Researcher: The surface this binder covers is a helical face of the flagellar protein FlgN, where nonpolar side chains lie among arginines and glutamates. The binder is a 63-residue minibinder.

Target: MHMGSTAGQLRQILERELAIHRELLRLARSRHLLLKQGRFDEAADLAVLEAAYIVTLRELEARRRQLRHKTSTTVPDVATFTRQIATLVRGLGAVERANRTLWSERVLAPALAAIASASTSQAQARLN

Starting binder: MREERLRRLARELLEEARSIVREFSEDGNPFYQELARIAFDIFLFLILYIIRREERRRRRRRR

Predicted structure:
Amino acid sequence: MHMGSTAGQLRQILERELAIHRELLRLARSRHLLLKQGRFDEAADLAVLEAAYIVTLRELEARRRQLRHKTSTTVPDVATFTRQIATLVRGLGAVERANRTLWSERVLAPALAAIASASTSQAQARLN
Amino acid sequence: MREERLRRLARELLEEARSIVREFSEDGNPFYQELARIAFDIFLFLILYIIRREERRRRRRRR
């Protein structure tokens, strides 16, 4: 069954990628608010959705790369999509850095302390 | 023991994150490098959250 032209398929992939980046930013902003409120279970639920979107982006990029090998034709709006995605990635990076700061002290530090305690016990056993 | 199972889960999630980061980074595109870093941070948060949830679940079960 014909899925449309190769140029049309490339455009559809870029439209999907743009929409996914918008969702990632929306989810990251929502997760930021939840982390500020200490609602870590709900923040994790959103992070699961973010992870799923990132896996989908990987699959779309692989398909886009395959289709570009089939055609030399340039999709007319590629530069526009690329600029919009770049803007979203910069915004997402800023929000994610803020998110990392919030969960580093509340989640990461206790986990590292637990790991360090386990390592100290093992080192003590070796010295004895 | 419970620590060993958590370490195994953390390694599996970390390897998945590494695979995704590598694939995004192979194009050399600077925006994909930033997206790879973002992906790694999200998976790291999930790994650490799972560890914390298991610790809290074990404490609740003892009550």
């Amino acid at each position: 069954m014909h899925m449309g032209s190769t140029a049309g398929q490339l455009r559809q992939i870029l439209e999907r990628e743009l929409a996914i980046h918008r969702e990632l930013l929306r989810l990251a902003r929502s997760r930021h608010l939840l982390l500020k409120q200490g609602r870590f279970d709900e923040a994790a639920d959103l992070a699961v959705l973010e992870a799923a979107y990132i896996v989908t982006l990987r699959e779309l990029e692989a398909r886009r790369r395959q289709l570009r090998h089939k055609t030399s034709t340039t999709v007319p709006d590629v530069a526009t999509f690329t600029r919009q995605i770049a803007t979203l990635v910069r915004g997402l990076g800023a929000v994610e850095r803020a998110n990392r700061t919030l969960w580093s002290e509340r989640v990461l530090a206790p986990a590292l302390a637990a790991i360090a305690s386990a390592s100290t016990s093992q080192a003590q056993a070796r010295l004895n | 023991m419970r620590e060993e199972r958590l370490r195994r889960l953390a390694r599996e999630l970390l390897e998945e994150a590494r695979s995704i980061v590598r694939e995004f980074s192979e194009d050399g595109n600077p925006f994909y490098q930033e997206l790879a870093r973002i992906a790694f941070d999200i998976f790291l948060f999930l790994i650490l959250y799972i560890i914390r949830r298991e610790e809290r679940r074990r404490r609740r079960r003892r009550r």

Modeller: All structures and outcomes here are computed, so real binding may differ. The binder's second helix runs along that face, and its first helix covers one edge. Each step is compared with the reference, the best design so far.

Researcher: Is binding diminished in the I38→H variant?

Modeller: Yes, it is predicted to be diminished. The binder's I38 rests against the target's L92, G93 and E96. Histidine trades G93 for I54, and its polar ring probably suits this largely nonpolar spot less well.

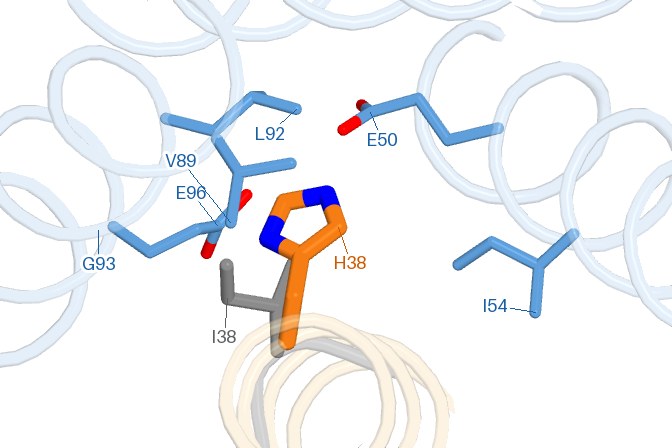
I38→H near target L92, G93 and E96, with the old side chain gray, the new one orange and target residues blue. Each close-up shows one of several predicted models, with close polar atoms joined by dashes; only those that persist from model to model count as bonds in the text.

Researcher: Is it a worse binder after R7→L, D27→S and A39→K?

Modeller: Yes, the model has it binding worse. Position 7 makes no lasting contact either way, and S27 gives up a salt bridge to target R65. K39 puts a long, charged chain against target I54, where alanine sat, and the first helix loses contacts with target R58. Crowding is plausible, but the mutations aren't separated.

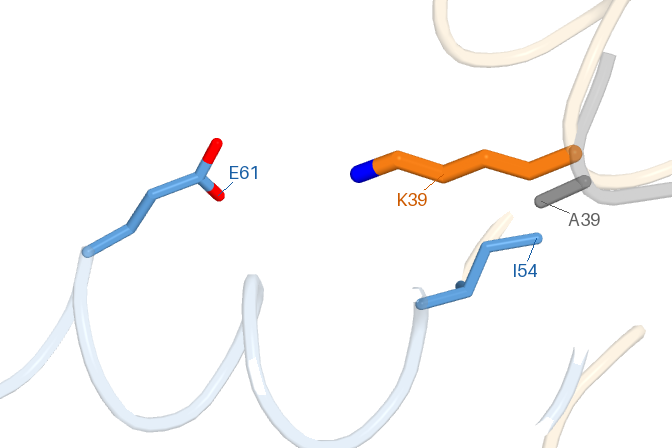
A39→K with target I54 and E61.

Researcher: Is E34→R with L46→M and L48→W an upgrade?

Modeller: No, a predicted downgrade. Reversing the charge at 34 removes the salt bridge to target R97 and brings arginine beside target R90. M46 keeps target A47 but loses A44 and V48, while W48 leaves target L108 for F40, R106 and V107. Any of these could contribute.

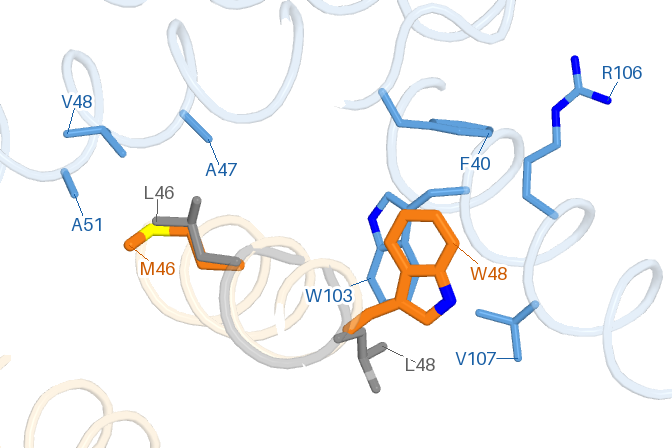
L48→W and L46→M among target F40, A47, W103 and V107.

Researcher: What consequence do E3→R, F45→R and L48→K have?

Modeller: Predicted binding becomes far weaker, with no reliable bound arrangement. E3 had no stable contact, but F45 nestled among target L35, A43, A44, A47 and W103, and L48 lay against W103 and L108. Positive charge in that nonpolar region is a likely cause, though no single mutation can be blamed.

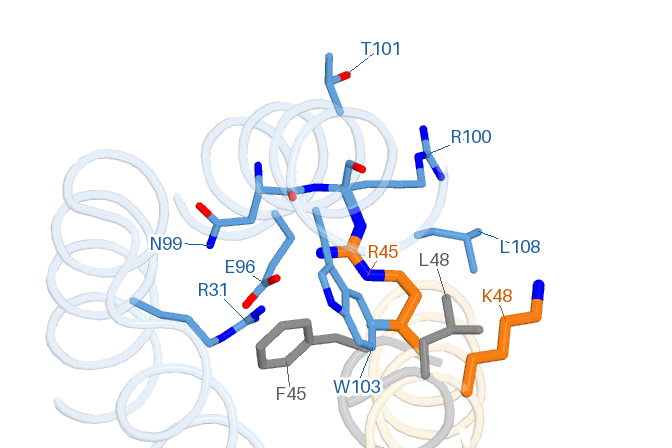
F45→R and L48→K with target R31, R100, W103 and L108.

Researcher: Is the variant with only D27→S a stronger binder?

Modeller: Yes, it is expected to be stronger. The loop aspartate paired with target R65 but also sat near the negative E61. Serine engages neither, so relief from repulsion may outweigh the lost salt bridge. This becomes the reference, and it points to the other mutations, probably A39→K, in the earlier setback.

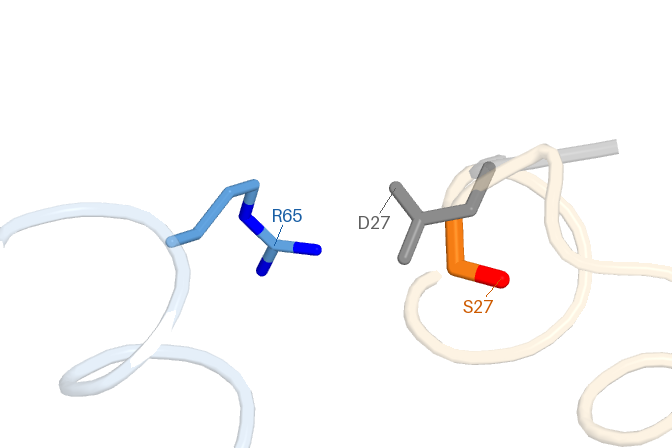
D27→S with target R65.

Researcher: Would it bind better or worse after D41→L?

Modeller: Neither, the prediction is similar. The binder's D41 forms a salt bridge with target R100, whereas leucine lies along E96, R97 and R100. The added contact may offset the lost charge pair. The reference stays.

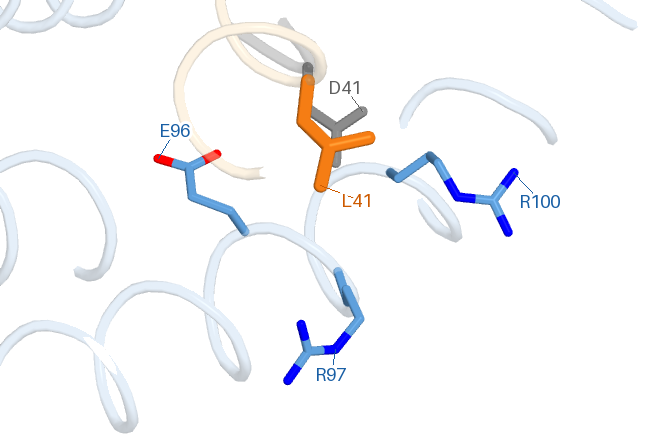
D41→L beside target E96, R97 and R100.

Researcher: Do F31→S and Y49→S diminish binding?

Modeller: No, computed binding is enhanced. F31 touched target T82, I85 and V89, while Y49 touched target F40 and A44 and hydrogen-bonded to target D41. Both serines only graze the surface, but the binder's R52 now reaches F40 and forms a salt bridge with that aspartate. Removing bulk may let the helix settle differently. Both carry forward, with the credit undivided.

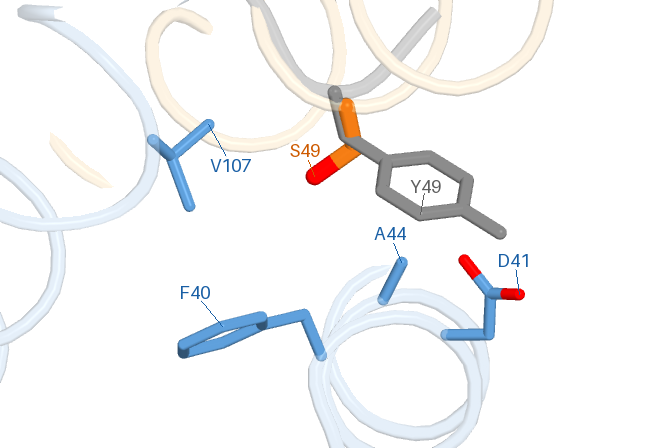
Y49→S near target F40, D41, A44 and V107.

Researcher: Is it a worse binder after E23→D, Y32→R and L48→E?

Modeller: No, it is predicted to bind better. D23 adds a salt bridge with target R58. R32 exchanges tyrosine's hydrogen bond to target E17 for one to H21, and pairs with E61. E48 keeps leucine's contacts with target W103 and L108, hydrogen-bonds to W103, and takes over the R100 salt bridge from the binder's D41. Matching charges plausibly explain the joint gain, and all three enter the reference.

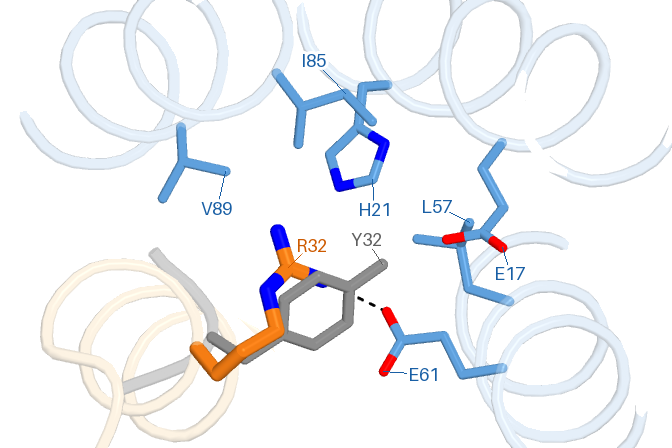
Y32→R among target E17, H21 and E61.

Researcher: Is D41→S an upgrade?

Modeller: No, more of a sidegrade in the model. The binder's D41 now only brushes target R100. Serine hydrogen-bonds to target E96 and makes a backbone hydrogen bond with R100, but binder I42 loses target A51 and E96. These changes may cancel, and the reference stays.

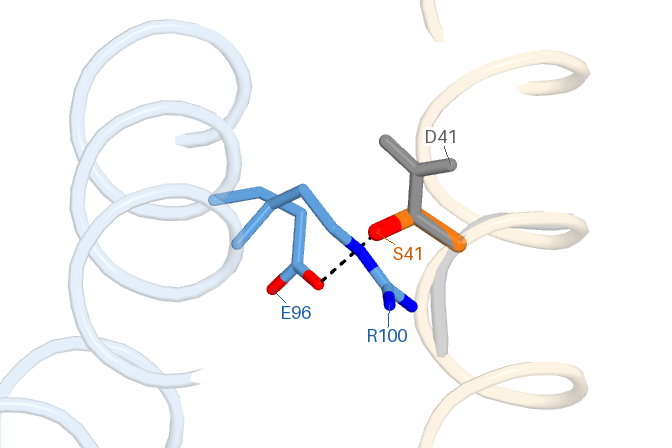
D41→S with target E96 and R100.

Researcher: What do L35→F and F45→Y do to binding?

Modeller: It is expected to become weaker. Phenylalanine at binder position 35 presses against target H21, L24, I54, L57, V89 and L92, where leucine made only light contact. Y45 loses the target's L35 and brings a hydroxyl into a mostly nonpolar pocket. Either crowding or that hydroxyl could outweigh the extra contacts.

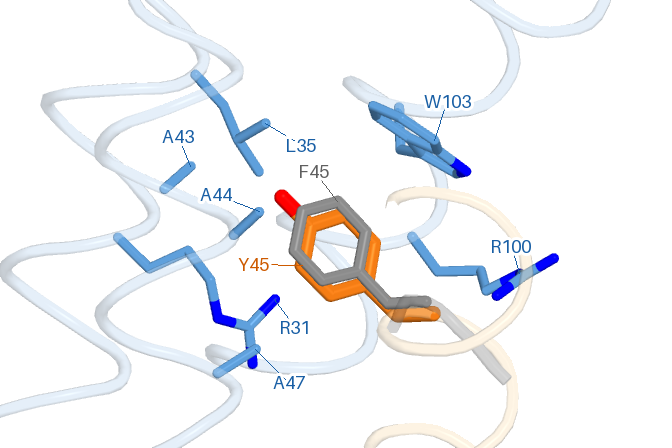
F45→Y among target R31, L35, A47 and W103.

Researcher: Is the I20→D variant a stronger binder?

Modeller: No, it is predicted to be far weaker. I20 covers target I54 and R58. Aspartate gains a salt bridge with R58 but leaves I54, and the binder's S19 and D23 both lose their hold on R58. The new charge seems merely to displace existing partners while sacrificing nonpolar contact.

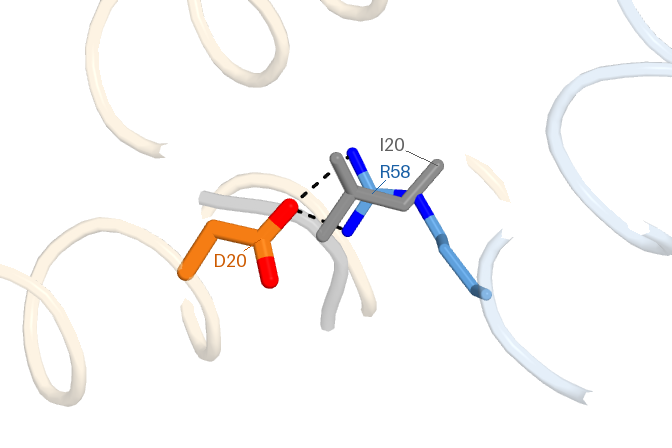
I20→D beside target R58, with the old binder laid onto the new pose.

Researcher: Would it bind better or worse after S31→I and A39→R?

Modeller: Far worse, according to the prediction. I31 extends serine's contact with target A86 to V89 and R90. R39 stays against target I54 and pairs with E61, yet binder I20 loses I54, and S19 and D23 lose contacts with R58. As with lysine, a long residue at 39 may dislodge the first helix, though neither appears alone.

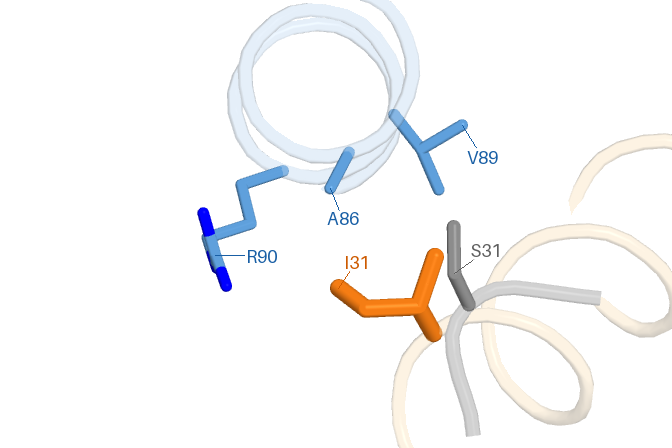
S31→I near target A86, V89 and R90.

Researcher: Is binding diminished with F24→Y, E34→Y and E48→F?

Modeller: Yes, greatly diminished in the model. Y24 hydrogen-bonds to target E61 but abandons I54, L57 and R58. Y34 reduces the salt bridge with target R97 to a hydrogen bond. F48 still touches target W103 and L108 but loses glutamate's polar bonds, although binder D41 regains R100. The damage may be shared.

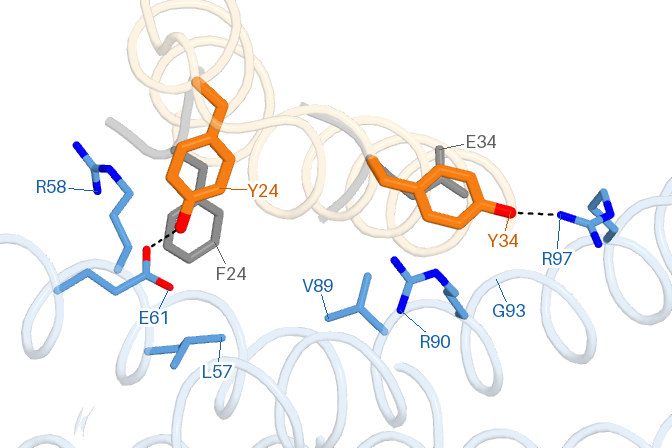
E34→Y and F24→Y with target L57, E61, V89 and R97.

Researcher: Is it a worse binder after S27→Q and I42→V?

Modeller: No, predicted binding is about the same. Q27 adds a hydrogen bond to target E61 without restoring a negative charge. V42 loses target E96 but keeps E50, A51 and I54, which may be enough. Neither is kept.

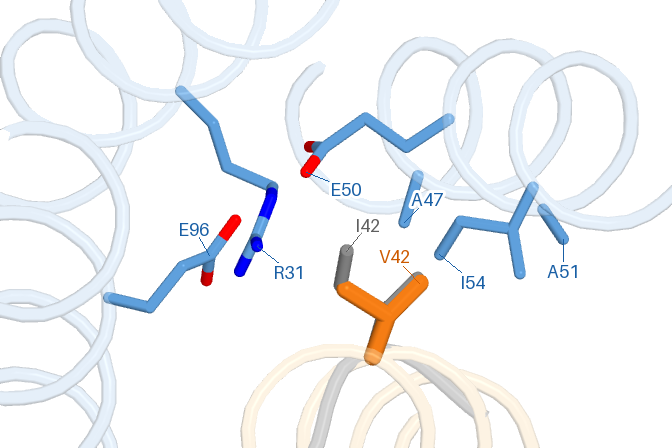
I42→V among target E50, A51, I54 and E96.

Researcher: Is I38→V an upgrade?

Modeller: No, a predicted sidegrade, so I38 stays. Valine loses target G93 but holds L92 and E96. Histidine also lost G93, so its cost more likely came from the ring's shape or polarity.

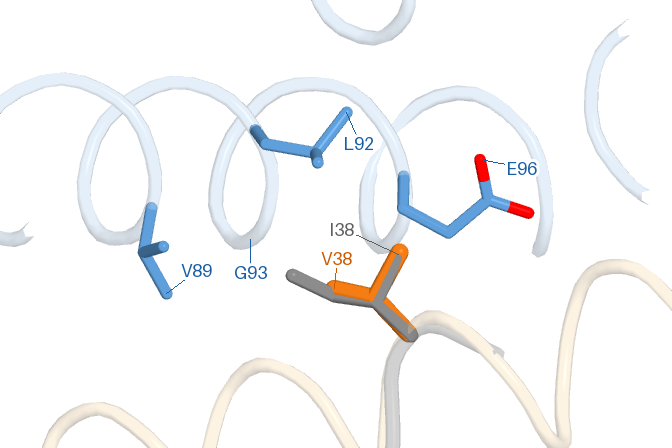
I38→V near target L92, G93 and E96.

Researcher: What consequence does L44→T have?

Modeller: Essentially none is expected. L44 leans on target R100, while threonine finds no lasting partner. That contact apparently contributes little, and the reference is unchanged.

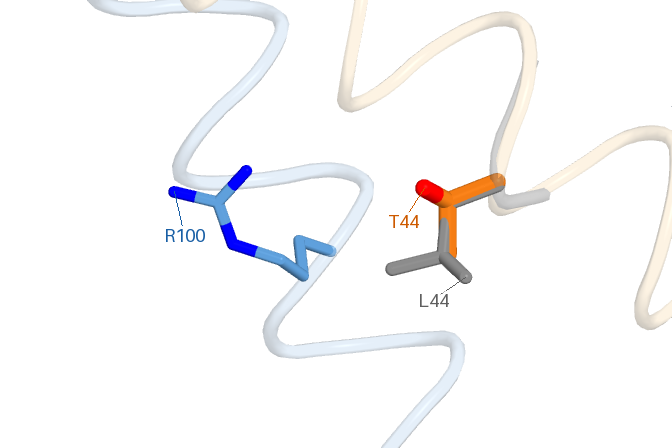
L44→T with target R100.

Researcher: Is the variant with L46→I and R52→L stronger?

Modeller: No, it is modelled to bind about as well, and isn't kept. I46 preserves the contacts with target A47 and V48. L52 loses target F40 and the salt bridge to target D41, but keeps W103 and adds A111. Nonpolar contact may compensate.

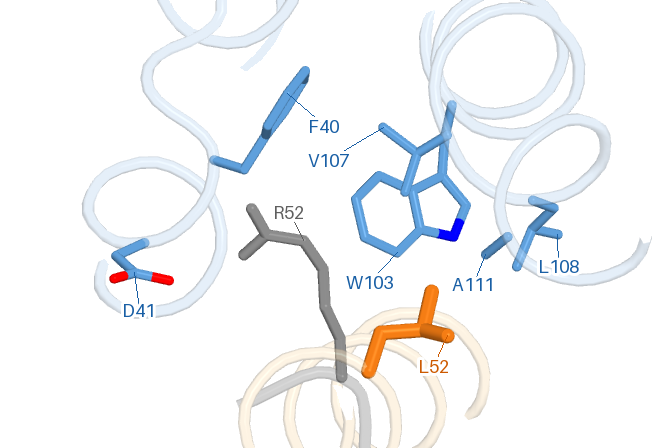
R52→L among target F40, D41, W103 and A111.

Researcher: Would it bind better or worse with L46→I alone?

Modeller: Neither, predicted binding is similar, so L46 stays. Both isomers cover target A47 and V48. This suggests that R52→L is also roughly neutral.

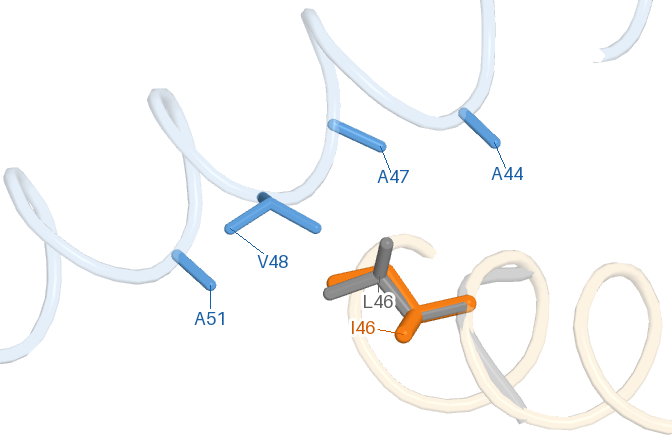
L46→I near target A47 and V48.

Researcher: Do S27→Q, I42→V and L44→T together diminish binding?

Modeller: No, the model leaves it about the same. Q27 again bonds to target E61, V42 again loses E96, and T44 just skims R100. Combining these tolerated mutations brings no clear gain, so the reference stands.

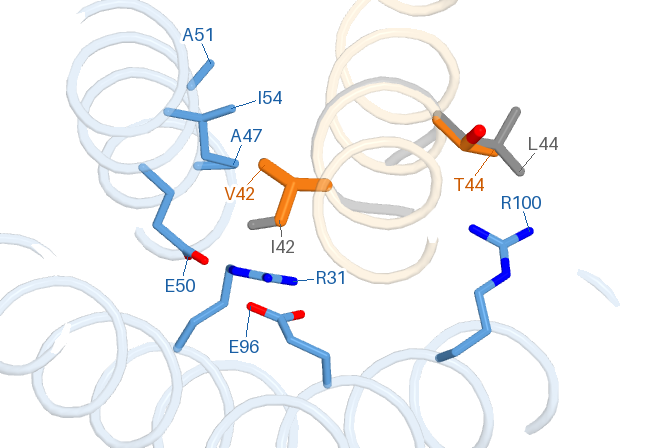
I42→V and L44→T with target A51, I54, E96 and R100.

Researcher: Which design is best overall?

Modeller: The one carrying E23→D, D27→S, F31→S, Y32→R, L48→E and Y49→S. It has a confidently modelled interface and is predicted to bind far better than the start.

Final binder: MREERLRRLARELLEEARSIVRDFSESGNPSRQELARIAFDIFLFLIESIIRREERRRRRRRR

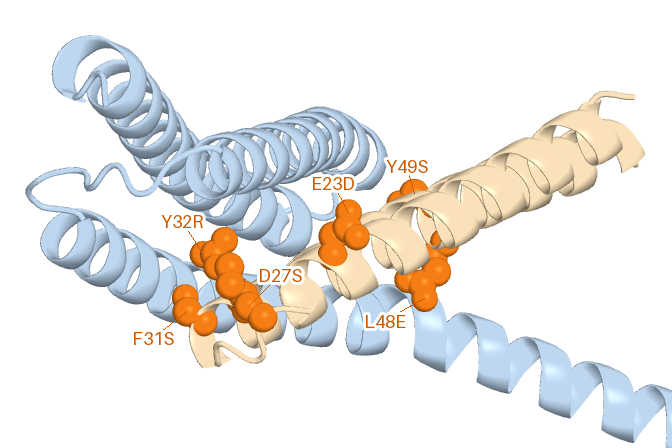
The whole final complex, with the target pale blue, the binder pale orange and side chains that differ from the start as orange spheres.

Researcher: What does this target want from a binder?

Modeller: The predictions favor a nonpolar core bordered by matched charges. On the binder, that means I20 and F24 over target I54 and R58, aliphatic residues at 38, 42 and 46, a small A39, and F45 in the pocket by target W103. Around these, they favor acids at 23, 34 and 48 facing target R58, R97 and R100, and arginine at 32 facing E61. Position 27 does best uncharged, and serines suit 31 and 49 as a pair. Binder positions 41, 44 and 52 appear tolerant.

They disfavor aspartate at 20 and histidine at 38. On evidence from combined mutations only, they also argue against long charged residues at 39 and polar groups at 45. Avoid gaining a salt bridge or extra contact at the expense of the nonpolar fit.